# Nanobody substitutions against a DUF1476 domain-containing protein

The target was a DUF1476 domain-containing protein from Pseudomonadota, possibly a single domain of it.

Target sequence: MSSFDERKNALETKFVLDAAKEFKVAAKRNKALGLWVADIIGHTDPDKYALEVIASDMEEAGDDDVFRKVKSDLATAGADISDEAIREKMAALLSEARTSVYESE

Starting nanobody, numbered sequentially along the chain: QVQLQESGGGLVQPGSSLRLSCAASGFTFPDYLMAWVRQAPGKGPEWVSSIIYKLPGGRYATSVKGRFSISRDNPSKTLYLQMNSLRPEDSAVYYCARLDLFDDNDGDDYRGQGTQVTVSS

In silico complex, binder last:
């Protein structure tokens, strides 16, 4: 395979994966959110919890199912964190995830 | 080296079923999020379905929910997409993808070469 063919294949792969970037941004935000919540609630398997947060976003359109899940889990653990603080954290983590995904270009 | 190879596409009539396969190699298959992404001519790519390691069940885009079913066979390192009640708007190249959502050894995202699905009325 020539160096031109290798560069062309790499560019085409990048375009396909770049086109899924908003899906990946949402998933990375939800991972970070899950790890944050897991630390607060003392979850014994933080990576598994983060996967459950990712899965909750995929079950319904929008961010409301993710918000409801993390709010419920925080409340069950007795954490005193307001709806506004959760939404602000979600927004901050989304911005960070977007930077991470798009700056890897 | 990570390799993903899709198969099972074809030309079918509306209402038909197809089963896509994605053969994976070069990584610890059960430990990754696997997804199907499709791209129709002249359109941007669309996430179709995902299977999340350690969690039961699949996840689906609203456009395919109830018609498509994702599964995987960990011993054979194969991802599947069962597509039922196919419609012309399902026509696309379907890509199998491995996405890195955690700090794994590899860290990169990969896709296969794609398999063409054409649903013609």

Nothing here was measured at the bench; all structures and effects on binding are computed predictions.

## CDR1, CDR2 and the surface around target F23 and L51

Trial 1 made K54W in CDR2, where the lysine lay against target L51. The substitution was predicted to be neutral for binding. Tryptophan reached target I54 as well, and CDR3 gained contacts, but binder W47 lost target F23 and binder L55 lost target L51. Gains and losses may have cancelled. The starting design remained the template, meaning the best design so far, on which the next trial was built.

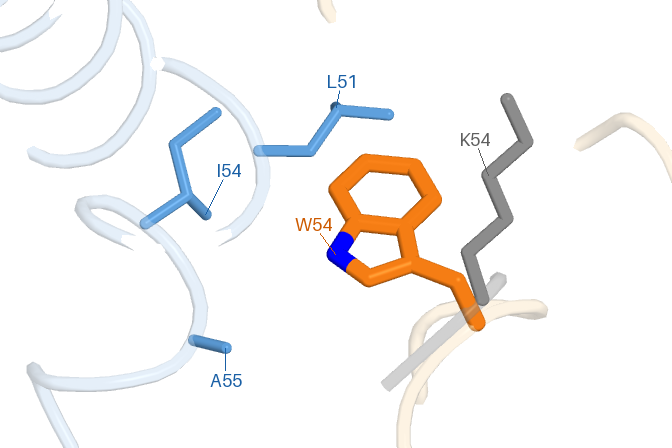
K54W near target L51, I54 and A55, with the old binder laid onto the new pose, the old side chain gray, the new one orange and target residues blue. These views use one predicted model apiece and draw its polar contacts as dashes; the text goes by what most predictions agree on, which may be fewer bonds.

Trial 2 made L33T in CDR1, replacing a leucine with no consistent target contact. With it, the binder was predicted to grip the target far better. Threonine settled against target F23, binder L101 reached target F23 and K24, and binder R59 traded contact with target M58 for a hydrogen bond to the backbone of target I54. The shorter side chain probably let neighbouring loops close around the phenylalanine ring. This became the template.

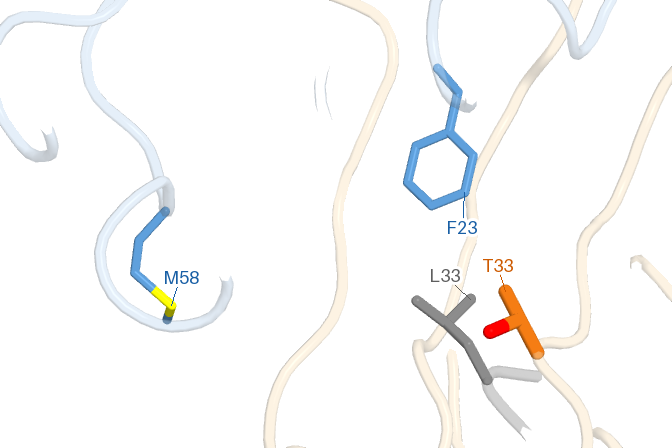
L33T beside target F23 and M58.

Trial 3 combined S50V/F102Y. Binder S50 in CDR2 touched target F23, while binder F102 in CDR3 lay among target A27, K28, K31 and I54. According to the prediction, the pair made the binder far worse at holding the target, and it was dropped. Valine touched target F23 and M58, and tyrosine touched target K31, L51 and I54, but the pose shifted. Binder T33, P45 and W47 lost target F23, V16 and A20, respectively. Extra bulk at either site may have displaced the binder.

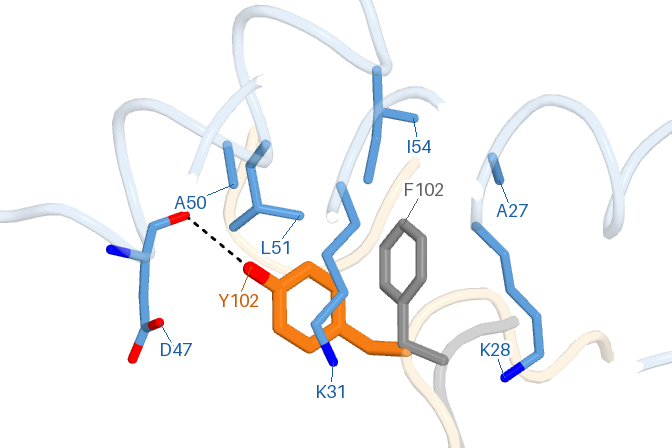
F102Y among target A27, K28, K31, L51 and I54.

Trial 4 made L55M/L99M/F102E. Binder L55 covered target L51, I54 and A55, binder L99 met target A20 and F23, and binder F102 occupied its patch by target K31. The set was computed to be strongly unfavorable for binding and was not kept. The methionine at 55 lost target I54, while the one at 99 added target K24. Glutamate exchanged the ring's contacts for a salt bridge to target K31, and binder L101 left target F23. Poorer nonpolar packing is a plausible cause, though no single substitution can be blamed.

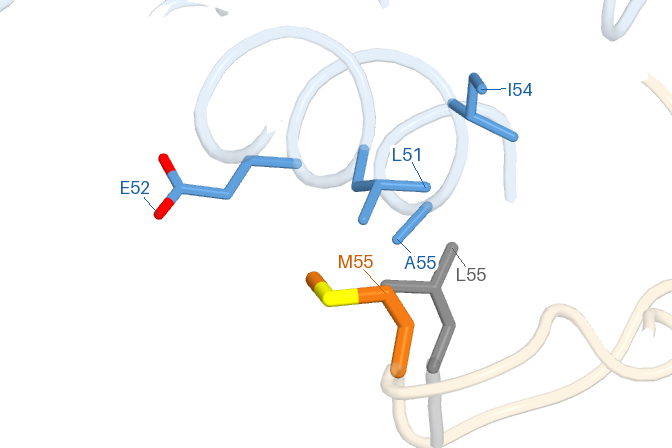
L55M beside target L51, E52, I54 and A55.

## CDR2 near target M58 and CDR3 near target K24

Trial 5 made R59I/A97V/F102D, again replacing the ring near target K31. Binder R59 touched target F23 and hydrogen-bonded to the backbone of target I54 and D57, while binder A97 grazed target L17. The modelled grip stayed about the same, so the template stood. Isoleucine contacted target F23 and M58, valine rested on target L17, and aspartate formed a salt bridge with target K31. Binder I52 and L55 also gained nonpolar contacts, which may have offset the missing ring.

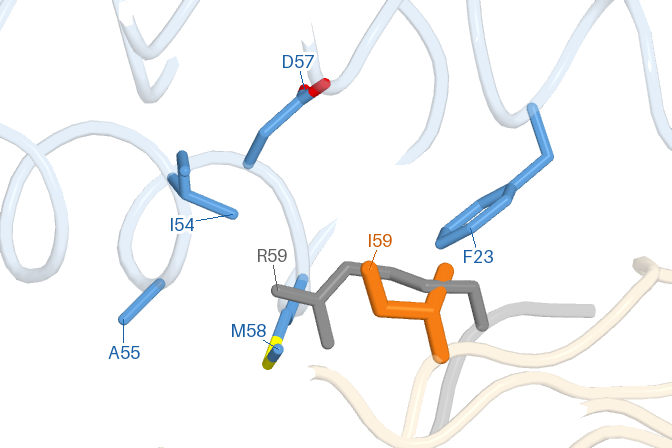
R59I among target F23, I54, D57 and M58.

Trial 6 made R59V/D100H, replacing the same arginine and a CDR3 aspartate that only brushed target K24. The prediction had this binder better at holding the target, and it became the template. Valine lay against target M58, and the histidine's backbone hydrogen-bonded to target K24. Binder L99 also reached that lysine, the backbone of binder L101 bonded to target K28, and binder K54 met target L51. CDR3 may have seated better along the helix, although this trial alone could not separate the substitutions.

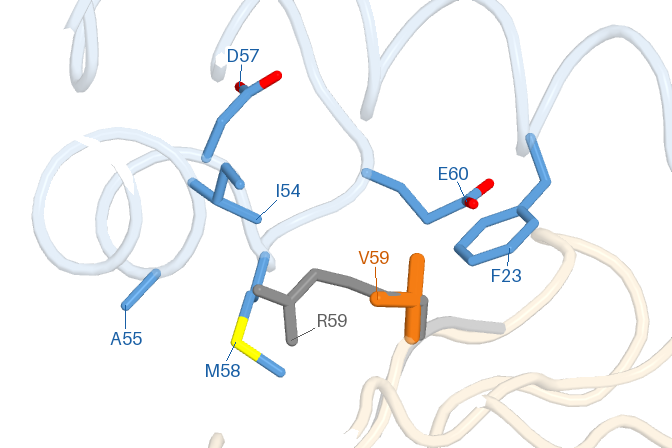
R59V among target F23, I54, D57 and M58.

Trial 7 made I52E/L55Q in CDR2. The isoleucine touched target F23, and the leucine covered target L51, I54 and A55. The pair was predicted to be strongly unfavorable and was discarded. Glutamate lay against target L51 instead, glutamine found no lasting partner, and framework R111 lost its salt bridge to target E12 and its contact with target L17. Polar side chains probably suited this greasy surface poorly, since burying them costs favorable interactions with water.

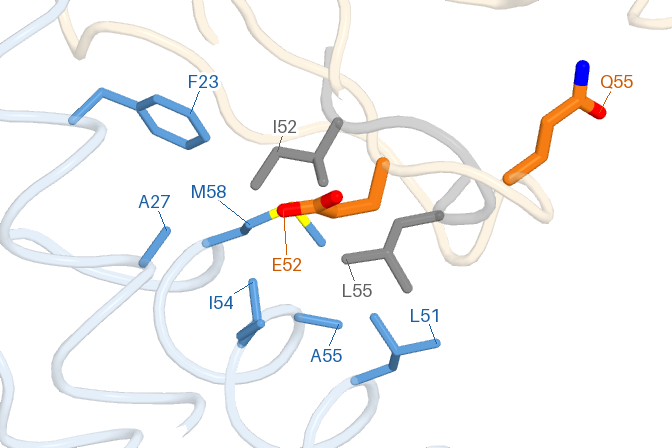
I52E/L55Q facing target F23, L51, I54 and A55.

Trial 8 made V59R, restoring arginine where valine touched target M58. The binder was expected to grip about as well as before, and the template kept valine. Arginine regained target F23 and its hydrogen bonds to the backbone of target I54 and D57, while binder R111 lost its salt bridge to target E12. Since either residue served at 59, D100H was the likely source of the gain in trial 6.

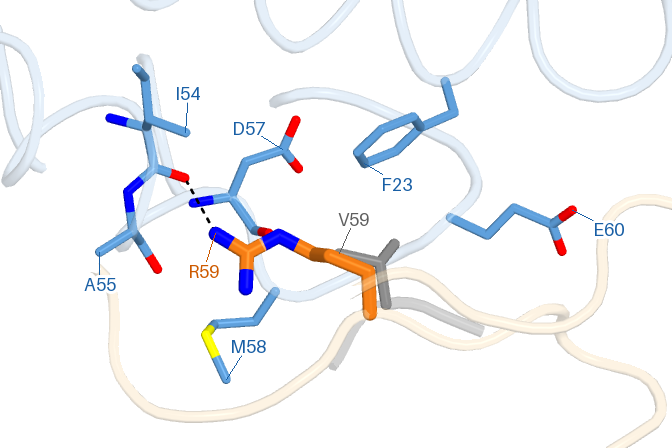
V59R among target F23, I54, D57 and M58.

Trial 9 made K54G/G57V/D109L. Binder K54 touched target L51, binder G57 skimmed target M58, and binder D109 in CDR3 touched target L17 while forming a salt bridge with target K24. In the prediction, this left the binder far worse at holding the target, so it was dropped. Glycine made no stable contact, valine met target M58, and leucine kept target L17 without the salt bridge. Binder L99 and H100 lost target K24, and binder L101 lost its bond to target K28. The aspartate may have held the lysine in place for the rest of CDR3.

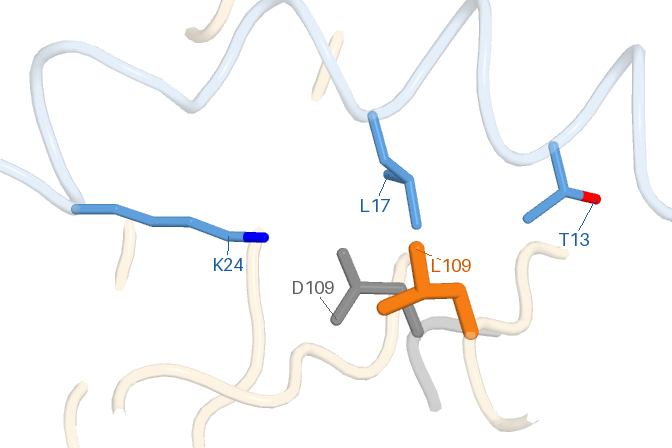
D109L near target T13, L17 and K24.

Trial 10 made K54G alone, removing the side chain that leaned on target L51. It was computed to be neutral, and the template was unchanged. Glycine only grazed that leucine, so the lysine's contact seemed to be worth little. That pointed to G57V, D109L or the combination as the trouble in trial 9.

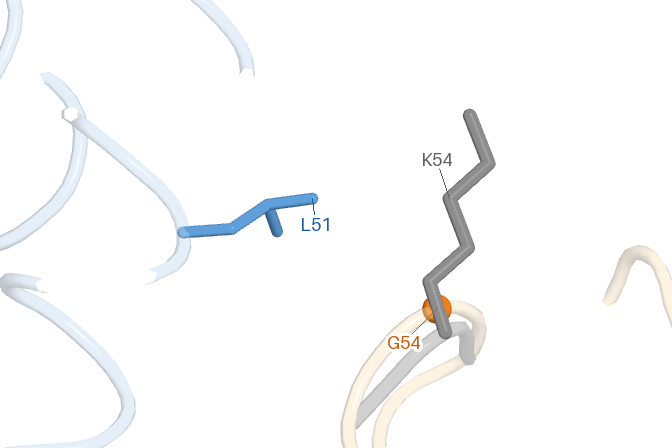
K54G beside target L51.

## The target helix from L17 to A27 and the adjoining surface

Trial 11 made I52Y/A97H/L101E. Binder I52 touched target F23 and binder A97 touched target L17. Binder L101 lay across target F23, K24 and A27, with its backbone bonded to target K28. The predicted grip was far worse, and the set was rejected. The binder could not be placed reliably, so there were no new contacts to interpret. Crowding from the larger rings and a charge at a nonpolar site are both possible causes.

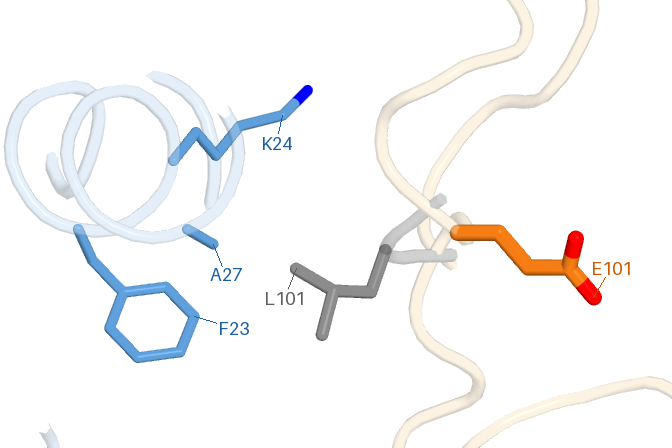
The L101E site with target F23, K24 and A27.

Trial 12 made G58T at a CDR2 glycine that just reached target M58. According to the prediction, it made the binder worse at holding the target, and glycine stayed. Threonine found no regular partner, binder L55 lost target I54 and A55, and binder R111 lost target L17. Glycine allows backbone shapes that a branched residue resists, so the loop's conformation may have mattered more than direct contact here.

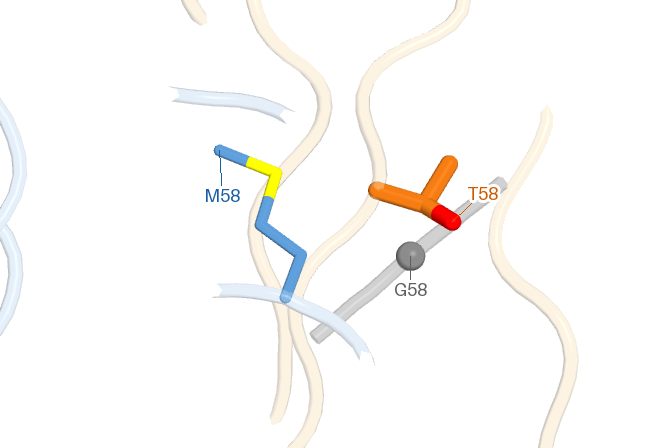
G58T beside target M58.

Trial 13 made L99I/D109T in CDR3. The leucine spanned target A20, F23 and K24, and the aspartate touched target L17 and paired with target K24. Together they were modelled as strongly unfavorable and were not retained. Isoleucine kept only target K24, and threonine only target L17. Binder D106 took up a salt bridge to the lysine, but binder L101 lost its bond to target K28. Branching nearer the backbone at 99, losing the charge at 109, or both could have unsettled the loop.

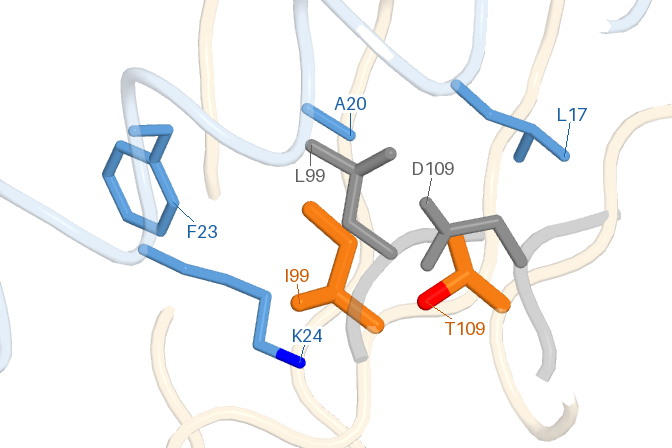
L99I/D109T along target L17, A20, F23 and K24.

## CDR2 across target F23 and residues 51 to 58

Trial 14 combined K54G/V59R, at residues that touched target L51 and M58, respectively. The computed grip was about the same, leaving the template in place. Glycine had no persistent contact, and arginine again met target F23 and the backbone of target I54 and D57. Each substitution had been tolerated alone, and they appeared not to interfere with each other.

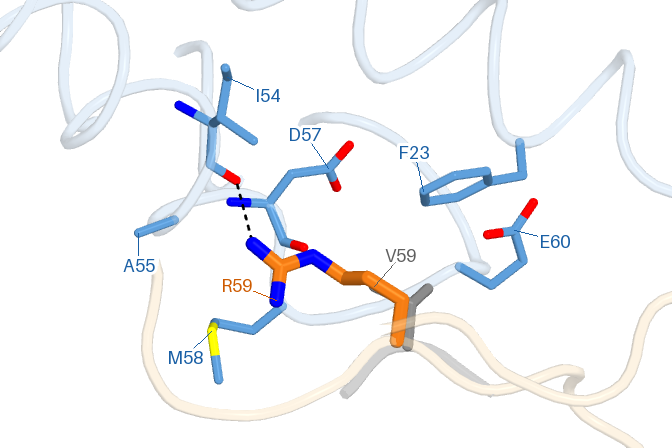
V59R in the K54G/V59R variant, near target F23, I54, D57 and M58.

Trial 15 made S50D, replacing the serine against target F23. The prediction made this binder far worse at holding the target, and serine was kept. No trustworthy bound arrangement emerged, so contacts cannot explain the loss. A carboxylate buried beside a phenyl ring would probably be costly, and the valine variant in trial 3 hinted that space was tight too.

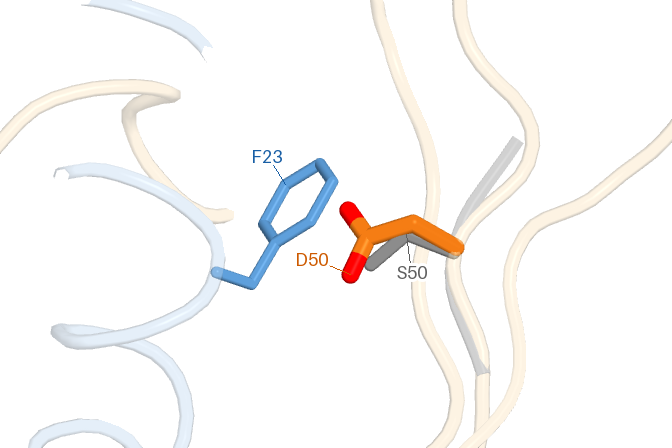
S50D beside target F23, with the variant laid onto the earlier design's pose.

Trial 16 made Y53P/L55V/V59R. Binder Y53 had no sustained contact, binder L55 covered target L51, I54 and A55, and binder V59 touched target M58. The set was predicted to be favorable for binding and became the template. Proline lightly brushed target L51, and valine kept the leucine's partners. Arginine lay against target F23 and now bonded to the backbone of target A55. Because V59R alone had been neutral, proline and the shorter valine may have steadied CDR2 in a useful shape, but neither was tested separately.

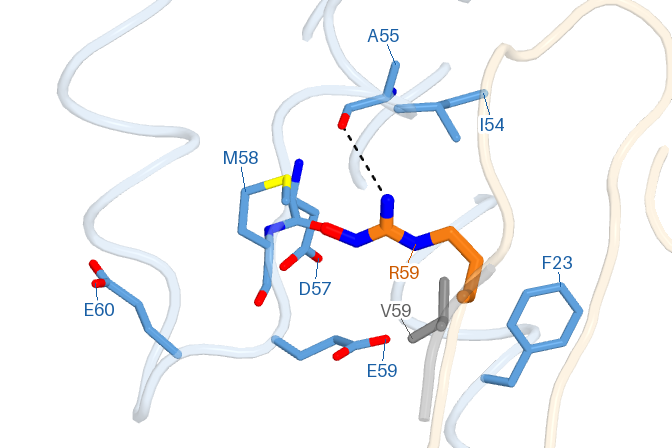
V59R in the Y53P/L55V/V59R variant, near target F23, I54, A55 and M58.

Trial 17 made I52T/R59Y. Both old residues touched target F23, and the arginine also bonded to the backbone of target A55. With this pair, the binder was expected to grip far worse, and the template stood. Tyrosine contacted target F23, I54 and M58 and bonded to the backbone of target I54, but threonine only skimmed target F23 and M58. Binder V55 exchanged target I54 for M58, and binder F102 lost target K28. The tyrosine's contacts may not have repaid the loss of isoleucine, or its bulk may have displaced the loop.

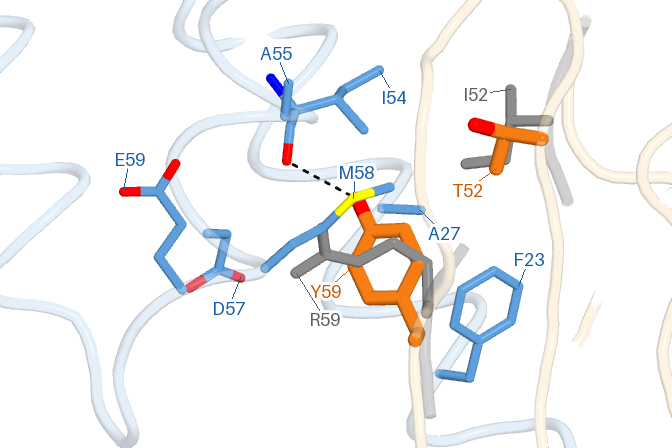
I52T/R59Y among target F23, I54, A55 and M58.

## The interface as a whole

The best design overall came from trial 16. It carried L33T/Y53P/L55V/D100H, with position 59 back at its original arginine. It was predicted to bind far better than the start, and its interface was modelled with confidence.

Final sequence: QVQLQESGGGLVQPGSSLRLSCAASGFTFPDYTMAWVRQAPGKGPEWVSSIIPKVPGGRYATSVKGRFSISRDNPSKTLYLQMNSLRPEDSAVYYCARLHLFDDNDGDDYRGQGTQVTVSS

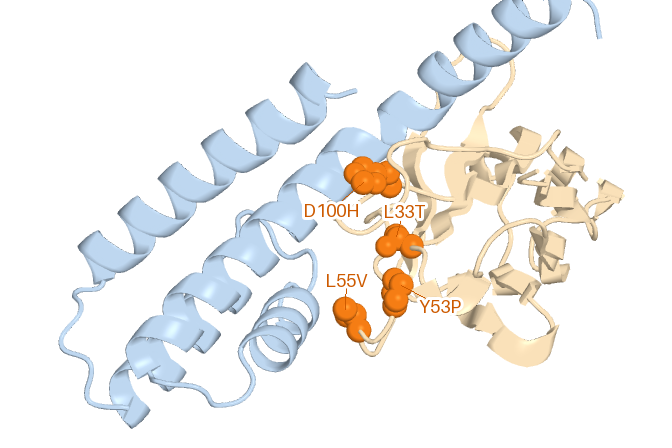
The final complex, with the target pale blue, the binder pale orange and the side chains of L33T/Y53P/L55V/D100H as orange spheres.

The predictions favored a close fit around target F23, built from small, uncharged T33 and S50 and nonpolar W47, I52, L99 and L101 on the binder. They also favored a compact aliphatic residue at binder 55 against target L51, I54 and A55. Framework V37, P45 and Y95 covered target V16, while binder R111 added polar contacts to target N9, E12 and T13.

In CDR3, the preferred arrangement had histidine at 100, backbone hydrogen bonds to target K24 and K28, and an acidic residue at 109 paired with target K24. Binder F102 fitted its patch, though aspartate was tolerated there alongside other substitutions. Binder 54 accepted anything tried from glycine to tryptophan, and binder 59 worked as arginine or valine.

The clearest things to avoid on the binder, from single substitutions, were leucine at 33, aspartate at 50 and threonine in place of G58. With less certainty, because they came in combinations, the predictions also disfavored polar replacements at 52, 55 and 101, reshaping L99, and removing the charge at 109.